# Antibody mutations against a Burkholderiaceae TonB C-terminal domain-containing protein

Target (residues written without a prefix): MLATKTISFNELKQLDCQIPQPVYPRKSKRLDQEGVVVLKVTIGANGHVVAAAVSKSSGFPLLDAAAVDALRVGQCHPYVDGGLPRQVQALQAIAFRLND

Starting antibody Fv (heavy chain H: and light chain L:, each numbered sequentially): VH: QVQLVQSGAEVKKPGASVKVSCKASGYTLAGIVDSWVRQAPGQGIEWMGWIHEELAETNYAQKVQGRVTMTTDRSTSTAYMDLRSLRSDDTAVYYCARERSTNPANPFNFDGMDVWGQGTTVTVSS VL: DVVMTQSPLSLPVTLGQPASISCRSSQSLLSGSGNNYLNWFQQRPGQSPRRLIYKSSNRDSGVPDRFSGSGSGTDFTLKISRVEAEDVGFYYCMQDFDDPATFGGGTKVEIK

Predicted structure:
């Protein structure tokens, strides 16, 4: 019913979201693929992530898919607007870097 | 190994500006938030703010709001903190700090500041 | 702002003996997900700070197991089970539950 509210990174940070560790795809490791995926994350009024969509690709589809997979099972505190929980969306970045 | 290497010490007069750089080296940087703190001589640690590397979103401590600008340059893996209208009580060692999370980074896991630069001494005297 | 209060301010200890540092926050650092956003840092003389403990009780990689953190809500403790000469320096708690992140005033650990 209500339109989804866009919130900032700082506001998203305060929702104390939990996700599993994103999985670095095995093929991406072998091919030395690295990058940052920016995703639009939609968090329902109950705090569950209901959508995760690529906003800016890493340049590598496998990394993009791994980021989406991790975020879609995310759980956060609900965003409360005027005392009422509300669906929100925000930009979130996930970095894939081949480091020790 | 991940290292944060900061620019060298600076001596400034009141009213001047200082721009401290913080260059990331190594392959273990997973965090995308660059944080800045300072420590006055013989004092504790004071948070100054952070910048989100990808989104360029910032959050500054109230005490320095209006006098500080934090920026990043992704091409050089360098963060900058520009503090203007310097006063003698800005004399401090300035540190940058970043998360070192597992790879790939988990942006929801704010583990504090686990990788720190070596510090940049800024002395403001007339 | 969340006020962090450390005690003691100075902690002379004998080598090989335990040490305990207390940190109290002006508001709860316990999130709804069960995490306590309280960190402990060590600053050896002439060095930058080094994180020892995150989320109240998790030891960072490479930190000796003689360091442990405990507590929840507003009261937190850092313990060193057997103090070594290299443990001399300042120790700070820090909360990152709310911006601005705030630090305790520090505890100077020294060998007597």
């Amino acid at each position: 019913m209500l339109a989804t509210k866009t919130i900032s990174f700082n506001e998203l940070k305060q929702l104390d979201c939990q996700i599993p560790q994103p999985v670095y795809p095995r093929k991406s490791k072998r091919l030395d693929q690295e990058g940052v995926v920016v995703l639009k994350v939609t968090i329902g009024a109950n705090g569950h992530v209901v959508a995760a969509a690529v906003s800016k690709s890493s340049g590598f589809p496998l990394l993009d898919a791994a980021a989406v997979d991790a975020l879609r099972v995310g759980q956060c505190h609900p965003y409360v607007d005027g005392g009422l929980p509300r669906q929100v969306q925000a930009l979130q970045a996930i970095a894939f870097r081949l480091n020790d | 190994q991940v290292q944060l290497v900061q620019s060298g010490a600076e001596v400034k007069k009141p009213g001047a500006s200082v721009k401290v750089s913080c260059k990331a080296s190594g392959y273990t940087l997973a965090g995308i938030v660059d944080s800045w703190v300072r420590q006055a001589p013989g004092q504790g640690i004071e948070w100054m703010g952070w910048i989100h590397e990808e989104l360029a979103e910032t959050n500054y401590a109230q005490k320095v709001q209006g006098r500080v600008t934090m920026t990043t340059d992704r091409s050089t893996s360098t963060a900058y903190m520009d503090l203007r209208s310097l006063r003698s009580d800005d004399t401090a060692v300035y540190y940058c700090a970043r998360e070192r999370s597992t790879n790939p980074a988990n942006p929801f896991n704010f583990d504090g500041m686990d990788v720190w630069g070596q510090g940049t001494t800024v002395t403001v005297s007339s | 702002d969340v006020v962090m209060t450390q005690s003691p301010l100075s902690l002379p200890v004998t080598l090989g003996q335990p040490a305990s540092i207390s940190c109290r926050s002006s508001q709860s650092l316990l999130s709804g997900s069960g995490n306590n956003y309280l960190n402990w840092f060590q600053q050896r003389p002439g060095q930058s700070p080094r994180r020892l403990i995150y989320k109240s009780s998790n030891r960072d990689s490479g930190v000796p197991d003689r360091f442990s953190g405990s507590g929840s809500g507003t009261d937190f403790t850092l313990k060193i089970s057997r103090v070594e000469a290299e443990d001399v320096g300042f120790y700070y708690c820090m909360q990152d539950f709310d911006d601005p992140a705030t630090f305790g005033g520090g505890t100077k650990v020294e060998i007597k």

Every structure and binding outcome here is computed, and none has been measured.

## L:G32→P

L:G32, in CDR-L1, only grazes D16 and H77. Is L:G32→P an upgrade on the starting design?

Prediction: No, a downgrade. The mutant cannot be placed reliably on the target. Proline may restrict a loop that needs glycine's flexibility. The starting sequence remains the working design.

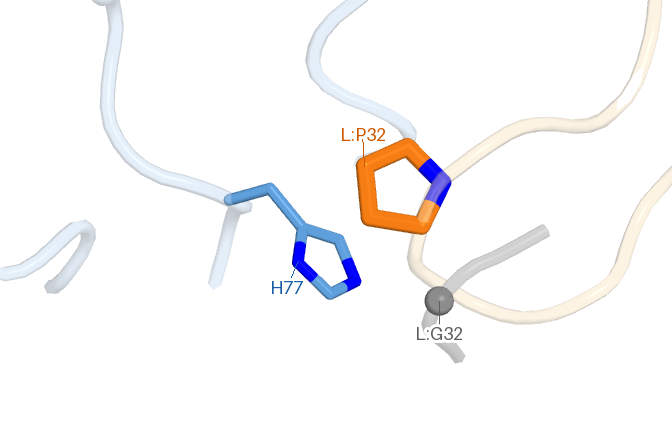
L:G32→P near target H77, with the old side chain gray, the new one orange and target residues blue, as in all close-ups. Here and below, any dashes link polar atoms that lie close in one sampled model; the text goes by what most predictions agree on, which may be fewer bonds.

## H:E54→L/H:E57→I/H:P104→D

In CDR-H2, H:E54 touches V38 and A93 and forms a salt bridge with K56, while H:E57 rests on F9 and hydrogen-bonds to the F9 and N10 backbone. H:P104, in CDR-H3, lies against P22, Y24 and F96, its backbone bonded to Q21. If these mutations were the only differences from the working design, would binding remain the same?

Prediction: No, it would decrease sharply. No dependable pose emerges. Removing two polar anchors and putting a charge against nonpolar rings could each be costly.

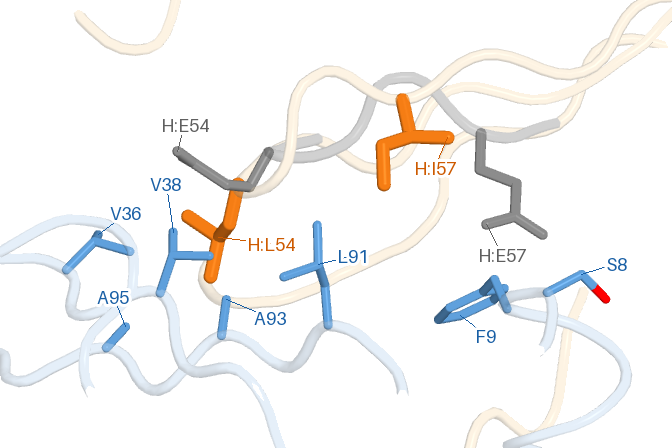
H:E54→L/H:E57→I with target F9, V38 and A93.

## H:F108→Y

H:F108, in CDR-H3, nestles among L12, C17, I19, L71 and Q92. Does H:F108→Y improve recognition of the target?

Prediction: No, recognition worsens greatly. The binding mode becomes uncertain. This mostly hydrophobic pocket probably accommodates an added polar hydroxyl poorly.

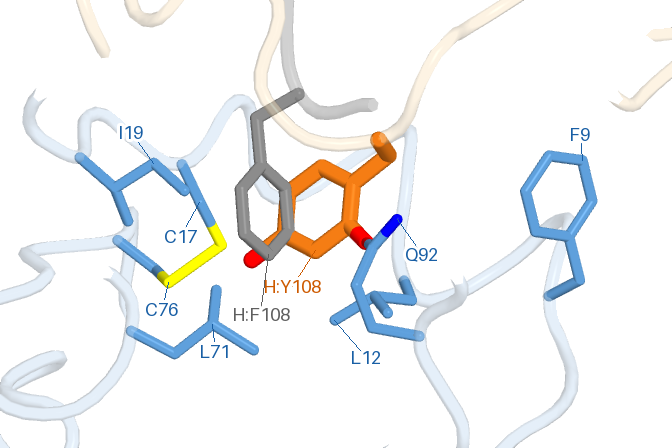
H:F108→Y among target L12, C17, I19, L71 and Q92.

## H:G31→S/H:E54→L/H:N106→R

H:G31, in CDR-H1, brushes R97. H:E54 meets V38, A93 and K56, and H:N106, in CDR-H3, touches I19. Is this mutant better, worse or the same as the working design?

Prediction: Much worse. With no trustworthy pose, the cause is unclear. Both mutants containing H:E54→L fare badly, which casts suspicion on that mutation without isolating it.

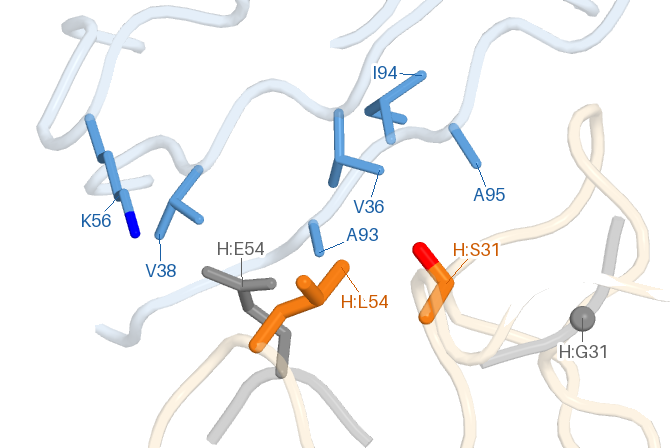
H:G31→S/H:E54→L near target V38, K56 and A93.

## H:I32→V

H:I32, in CDR-H1, leans on A93 in a target strand. Is H:I32→V an upgrade?

Prediction: No, a downgrade. The complex is not modelled with confidence. Valine, one carbon shorter, may fall short of the strand or support its own loop less well.

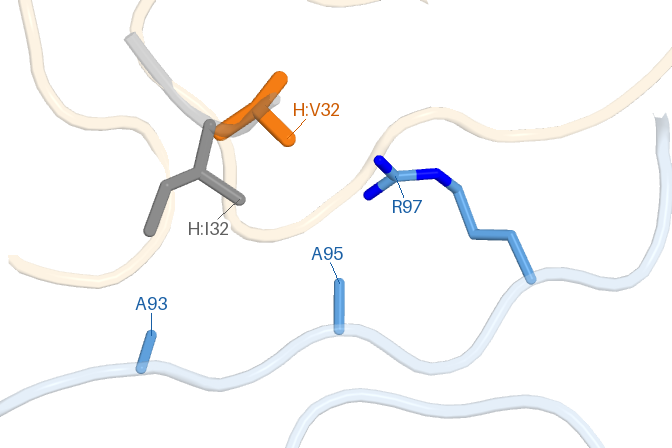
H:I32→V beside target A93, A95 and R97.

## L:S33→G

L:S33, in CDR-L1, hydrogen-bonds to D16 and touches Q18. If L:S33→G were the only difference, would binding remain the same?

Prediction: Yes, it would stay about the same. Glycine bonds to D16 through its backbone, and L:N35 adds another bond there, so the hydroxyl seems dispensable. Elsewhere, gains at F9 and K13 accompany losses at N10, A93 and R97. The working design is unchanged.

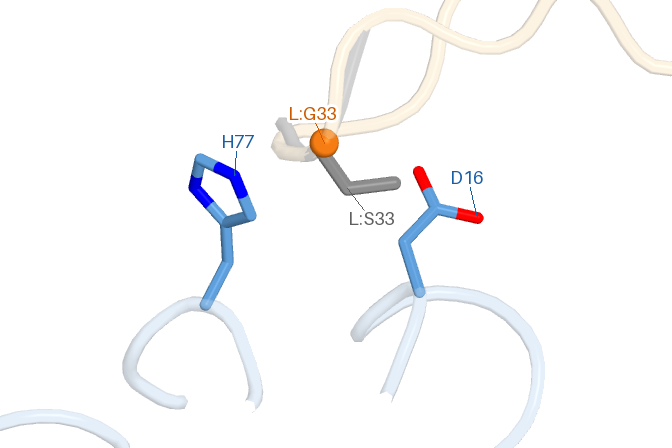
L:S33→G near target D16 and H77, with the old binder laid onto the new pose.

## L:A101→Y

L:A101, in CDR-L3, makes no lasting contact with the target. Does L:A101→Y improve recognition?

Prediction: Yes, recognition improves. Tyrosine hydrogen-bonds to K13, and the H:P107 backbone gains a bond to Q92, although L:D99 loses its salt bridge with K13. The larger side chain probably spans a gap to the target helix. This mutant becomes the working design.

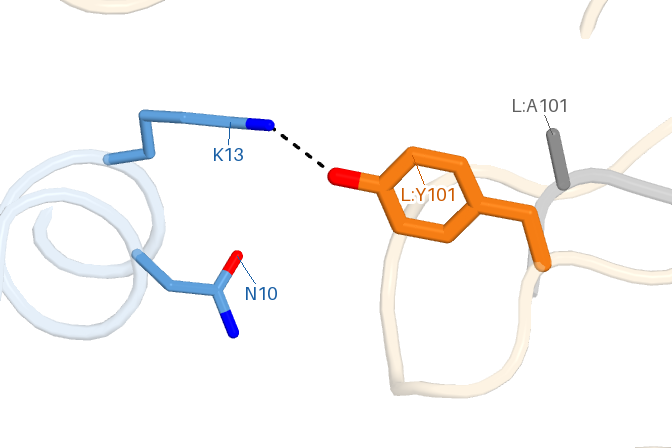
L:A101→Y facing target N10 and K13.

## H:E54→D/H:L55→V/L:S33→G

H:E54 now touches V36, V38 and A93 and pairs with K56. Neighboring H:L55 contacts F9, V38 and L91, while L:S33 bonds to D16. Is this mutant better, worse or the same?

Prediction: Better. The pose shifts: H:D54 keeps only A93, H:V55 meets L91 and Q92, and the L:G33 backbone bonds to D16. K13 gains a salt bridge from H:E99 and a backbone bond from L:Y37.

Shorter side chains may let the antibody settle better against the helix, even without the K56 salt bridge. No single mutation can be credited, and all three enter the working design.

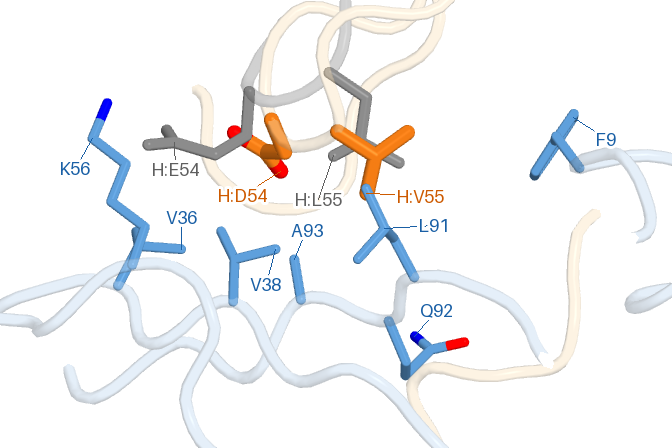
H:E54→D/H:L55→V beside target V38, K56, L91 and A93.

## H:G31→V

H:G31 has no persistent target contact in this pose. Is H:G31→V an upgrade?

Prediction: Yes, an upgrade. Valine rests against A93, plausibly filling a small nonpolar gap beside the strand. The L:F97 backbone gains a bond to N10 as L:Y101 loses its hold there. H:V31 joins the working design.

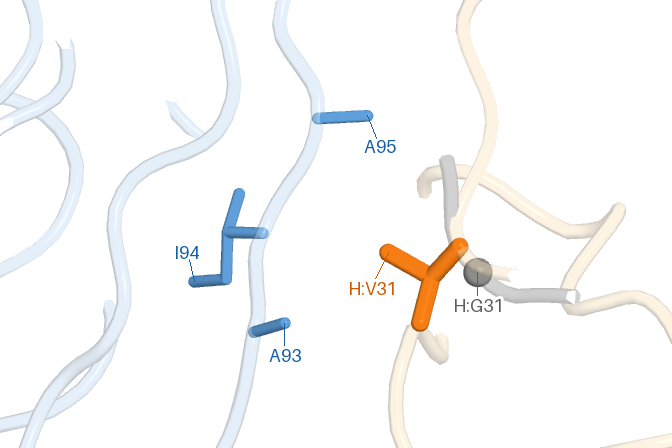
H:G31→V against target A93, I94 and A95.

## L:Y101→G

L:Y101 now only skims F9, N10 and K13. If L:Y101→G were the only difference, would binding remain the same?

Prediction: No, it would decrease. Glycine makes no stable contact. The H:E99 salt bridge to K13 disappears, as do backbone bonds from L:D96 to K13 and L:F97 to N10. The ring seems to brace its neighbors despite touching little itself.

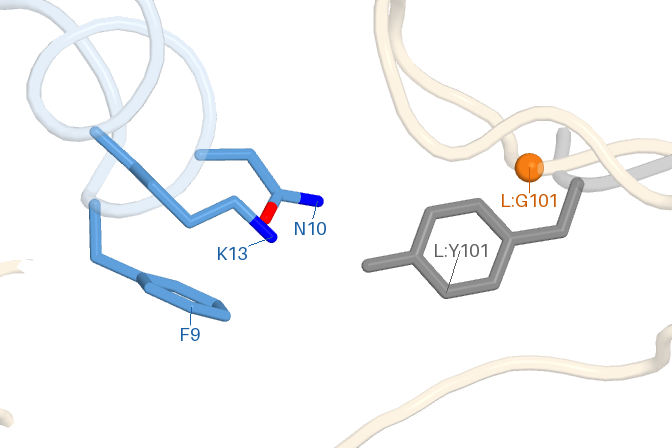
L:Y101→G near target F9, N10 and K13.

## H:P107→S/L:G34→R/L:Y101→W

H:P107, in CDR-H3, sits against I19 and I94, its backbone bonded to Q92. L:G34, in CDR-L1, grazes D16, and L:Y101 lightly meets F9, N10 and K13. Do these mutations improve recognition?

Prediction: No, recognition is essentially unaffected. Serine bonds to Q92 but gives up proline's nonpolar contacts. Arginine forms a salt bridge with D16, while L:S31 and L:G33 lose their bonds there. Tryptophan lies against F9 and bonds to N10. Gains and losses may cancel, and the working design stays.

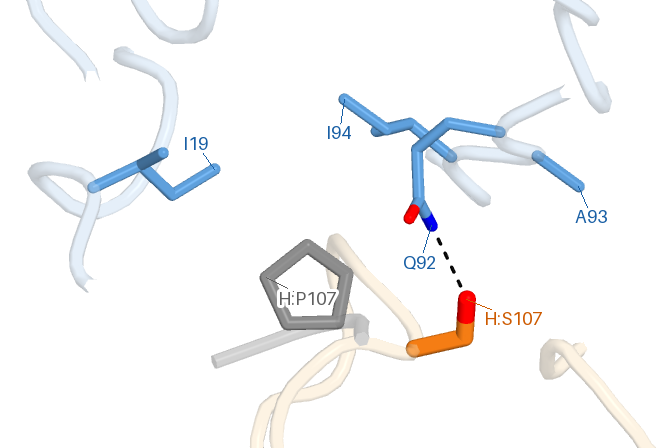
H:P107→S with target I19, Q92 and I94.

## H:L29→R

H:L29, in CDR-H1, lies across E34, G35, V36 and R97. Is H:L29→R better, worse or the same?

Prediction: About the same. Arginine keeps R97 and forms a salt bridge with D100, but leaves the other three residues. The charge pair apparently just replaces the lost packing, and leucine is retained.

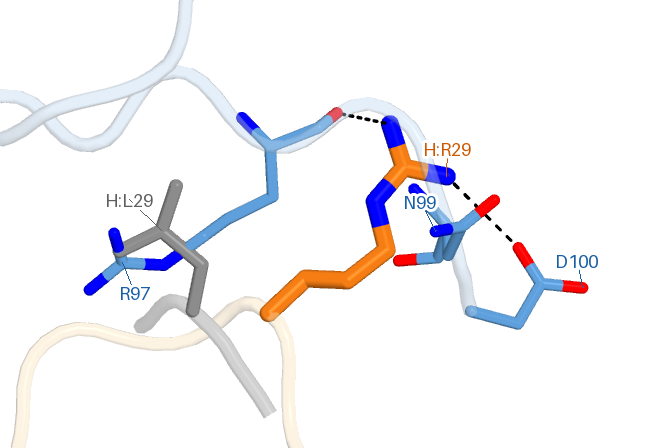
H:L29→R near target R97 and D100, with the old binder laid onto the new pose.

## H:F108→D/L:G34→D/L:D96→T

H:F108 fills the pocket around L12, I19 and L71, and L:G34 brushes D16. L:D96, in CDR-L3, holds K13 by a salt bridge and a backbone bond. Is this combination an upgrade?

Prediction: No, a downgrade. H:D108 bonds to Q92 and touches L12 and K13, but abandons C17, I19 and L71. L:D34 finds no steady partner, and K13 loses its salt bridges to both L:D96 and H:E99. The vacated pocket and lost charge pairs are likely costs, though their shares are unknown.

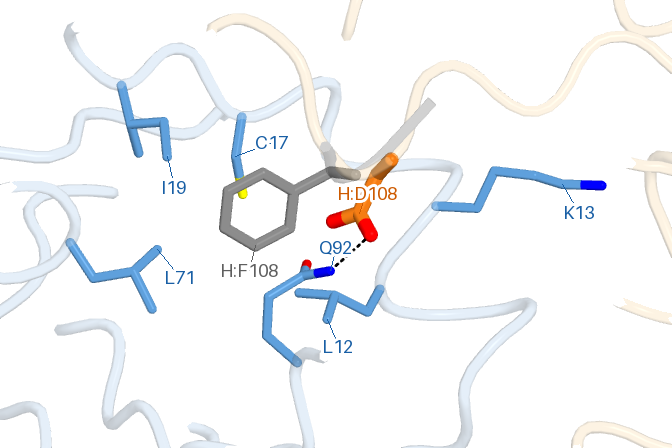
H:F108→D among target L12, K13, I19, L71 and Q92.

## L:Y101→L

L:Y101 sits at the edge of F9, N10 and K13. If L:Y101→L were the only difference, would binding remain the same?

Prediction: No, it would decrease. Leucine just reaches N10, and the bonds from L:Y37 and L:D96 to K13 vanish. Hydrophobicity alone seems insufficient where a large aromatic ring can support the surrounding contacts.

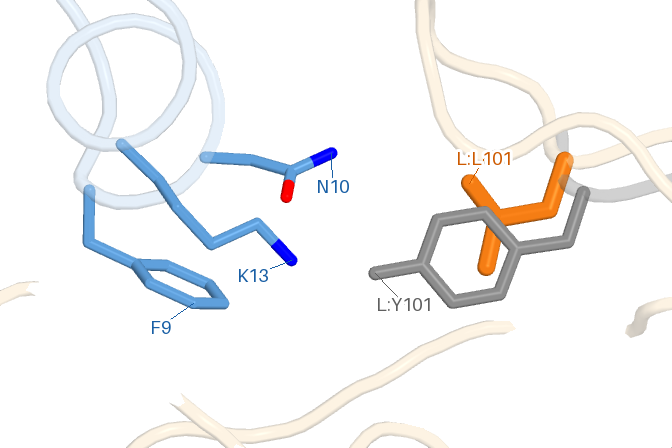
L:Y101→L facing target F9, N10 and K13.

## L:G33→F

L:G33 bonds to D16 through its backbone. Does L:G33→F improve recognition?

Prediction: No, recognition worsens. Phenylalanine keeps that bond and spreads over D16, Q18 and H77. However, L:G32 loses its bond to H77, and H:E99 and L:Y37 lose polar links to K13. Despite new bonds from CDR-L3, the bulk may unsettle a site where glycine and serine both fit.

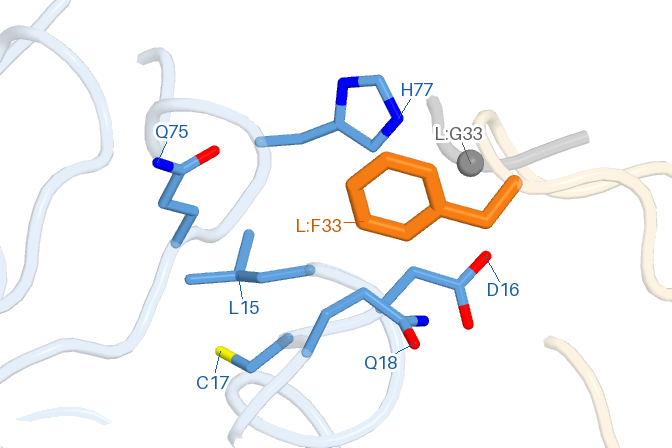
L:G33→F beside target D16, Q18 and H77.

## H:V55→F/H:A105→L/L:G33→T

H:V55 touches L91, H:A105 in CDR-H3 skims Q18 and I19, and L:G33 bonds to D16. Is this mutant better, worse or the same?

Prediction: Much worse. Phenylalanine reaches V38 and L91, leucine meets Q21, and threonine touches D16 and H77 without the backbone bond. H:E57 loses its bond to F9 and L:S31 its bond to D16, while H:R74 approaches the like-charged R97. Together, the larger side chains may push the antibody out of register.

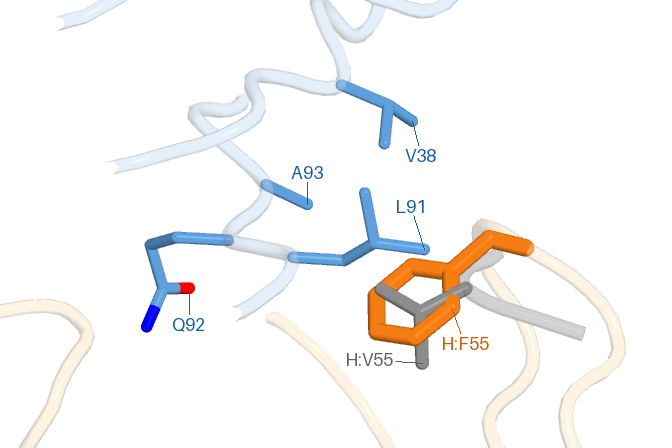
H:V55→F near target V38, L91, Q92 and A93.

## What this target wants from a binder

The best design carries H:G31→V/H:E54→D/H:L55→V/L:S33→G/L:A101→Y. It is predicted to bind far better than the start, with moderate confidence in the modelled interface.

Final sequence: VH: QVQLVQSGAEVKKPGASVKVSCKASGYTLAVIVDSWVRQAPGQGIEWMGWIHEDVAETNYAQKVQGRVTMTTDRSTSTAYMDLRSLRSDDTAVYYCARERSTNPANPFNFDGMDVWGQGTTVTVSS VL: DVVMTQSPLSLPVTLGQPASISCRSSQSLLSGGGNNYLNWFQQRPGQSPRRLIYKSSNRDSGVPDRFSGSGSGTDFTLKISRVEAEDVGFYYCMQDFDDPYTFGGGTKVEIK

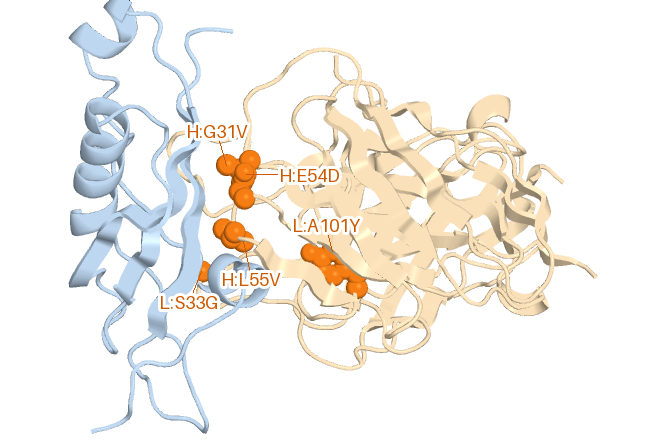
The whole final complex, target pale blue and binder pale orange, with side chains that differ from the start as orange spheres.

The predictions favor phenylalanine at H:108, in the pocket of L12, C17, I19 and L71, with H:P107 alongside. Along the target's strands, they favor compact residues: valine at H:31, and H:D54 with H:V55, tested only in combination. H:I32 is best retained.

On the target helix, H:V33, H:W50, H:H52 and H:F110 surround F9, while H:E57 bonds to its backbone. K13 pairs with the acidic H:E99 and L:D96, apparently helped by an aromatic ring at L:101, with tyrosine the best supported. D16 takes hydrogen bonds from L:S31, L:G33, L:N35 and L:Y37, in a loop where small residues suit L:32 and L:33.

The predictions argue against polar groups at H:108, proline at L:32, bulk at L:33, and glycine or leucine at L:101. An added contact or salt bridge is not expected to help when it displaces others, especially those around K13 and D16.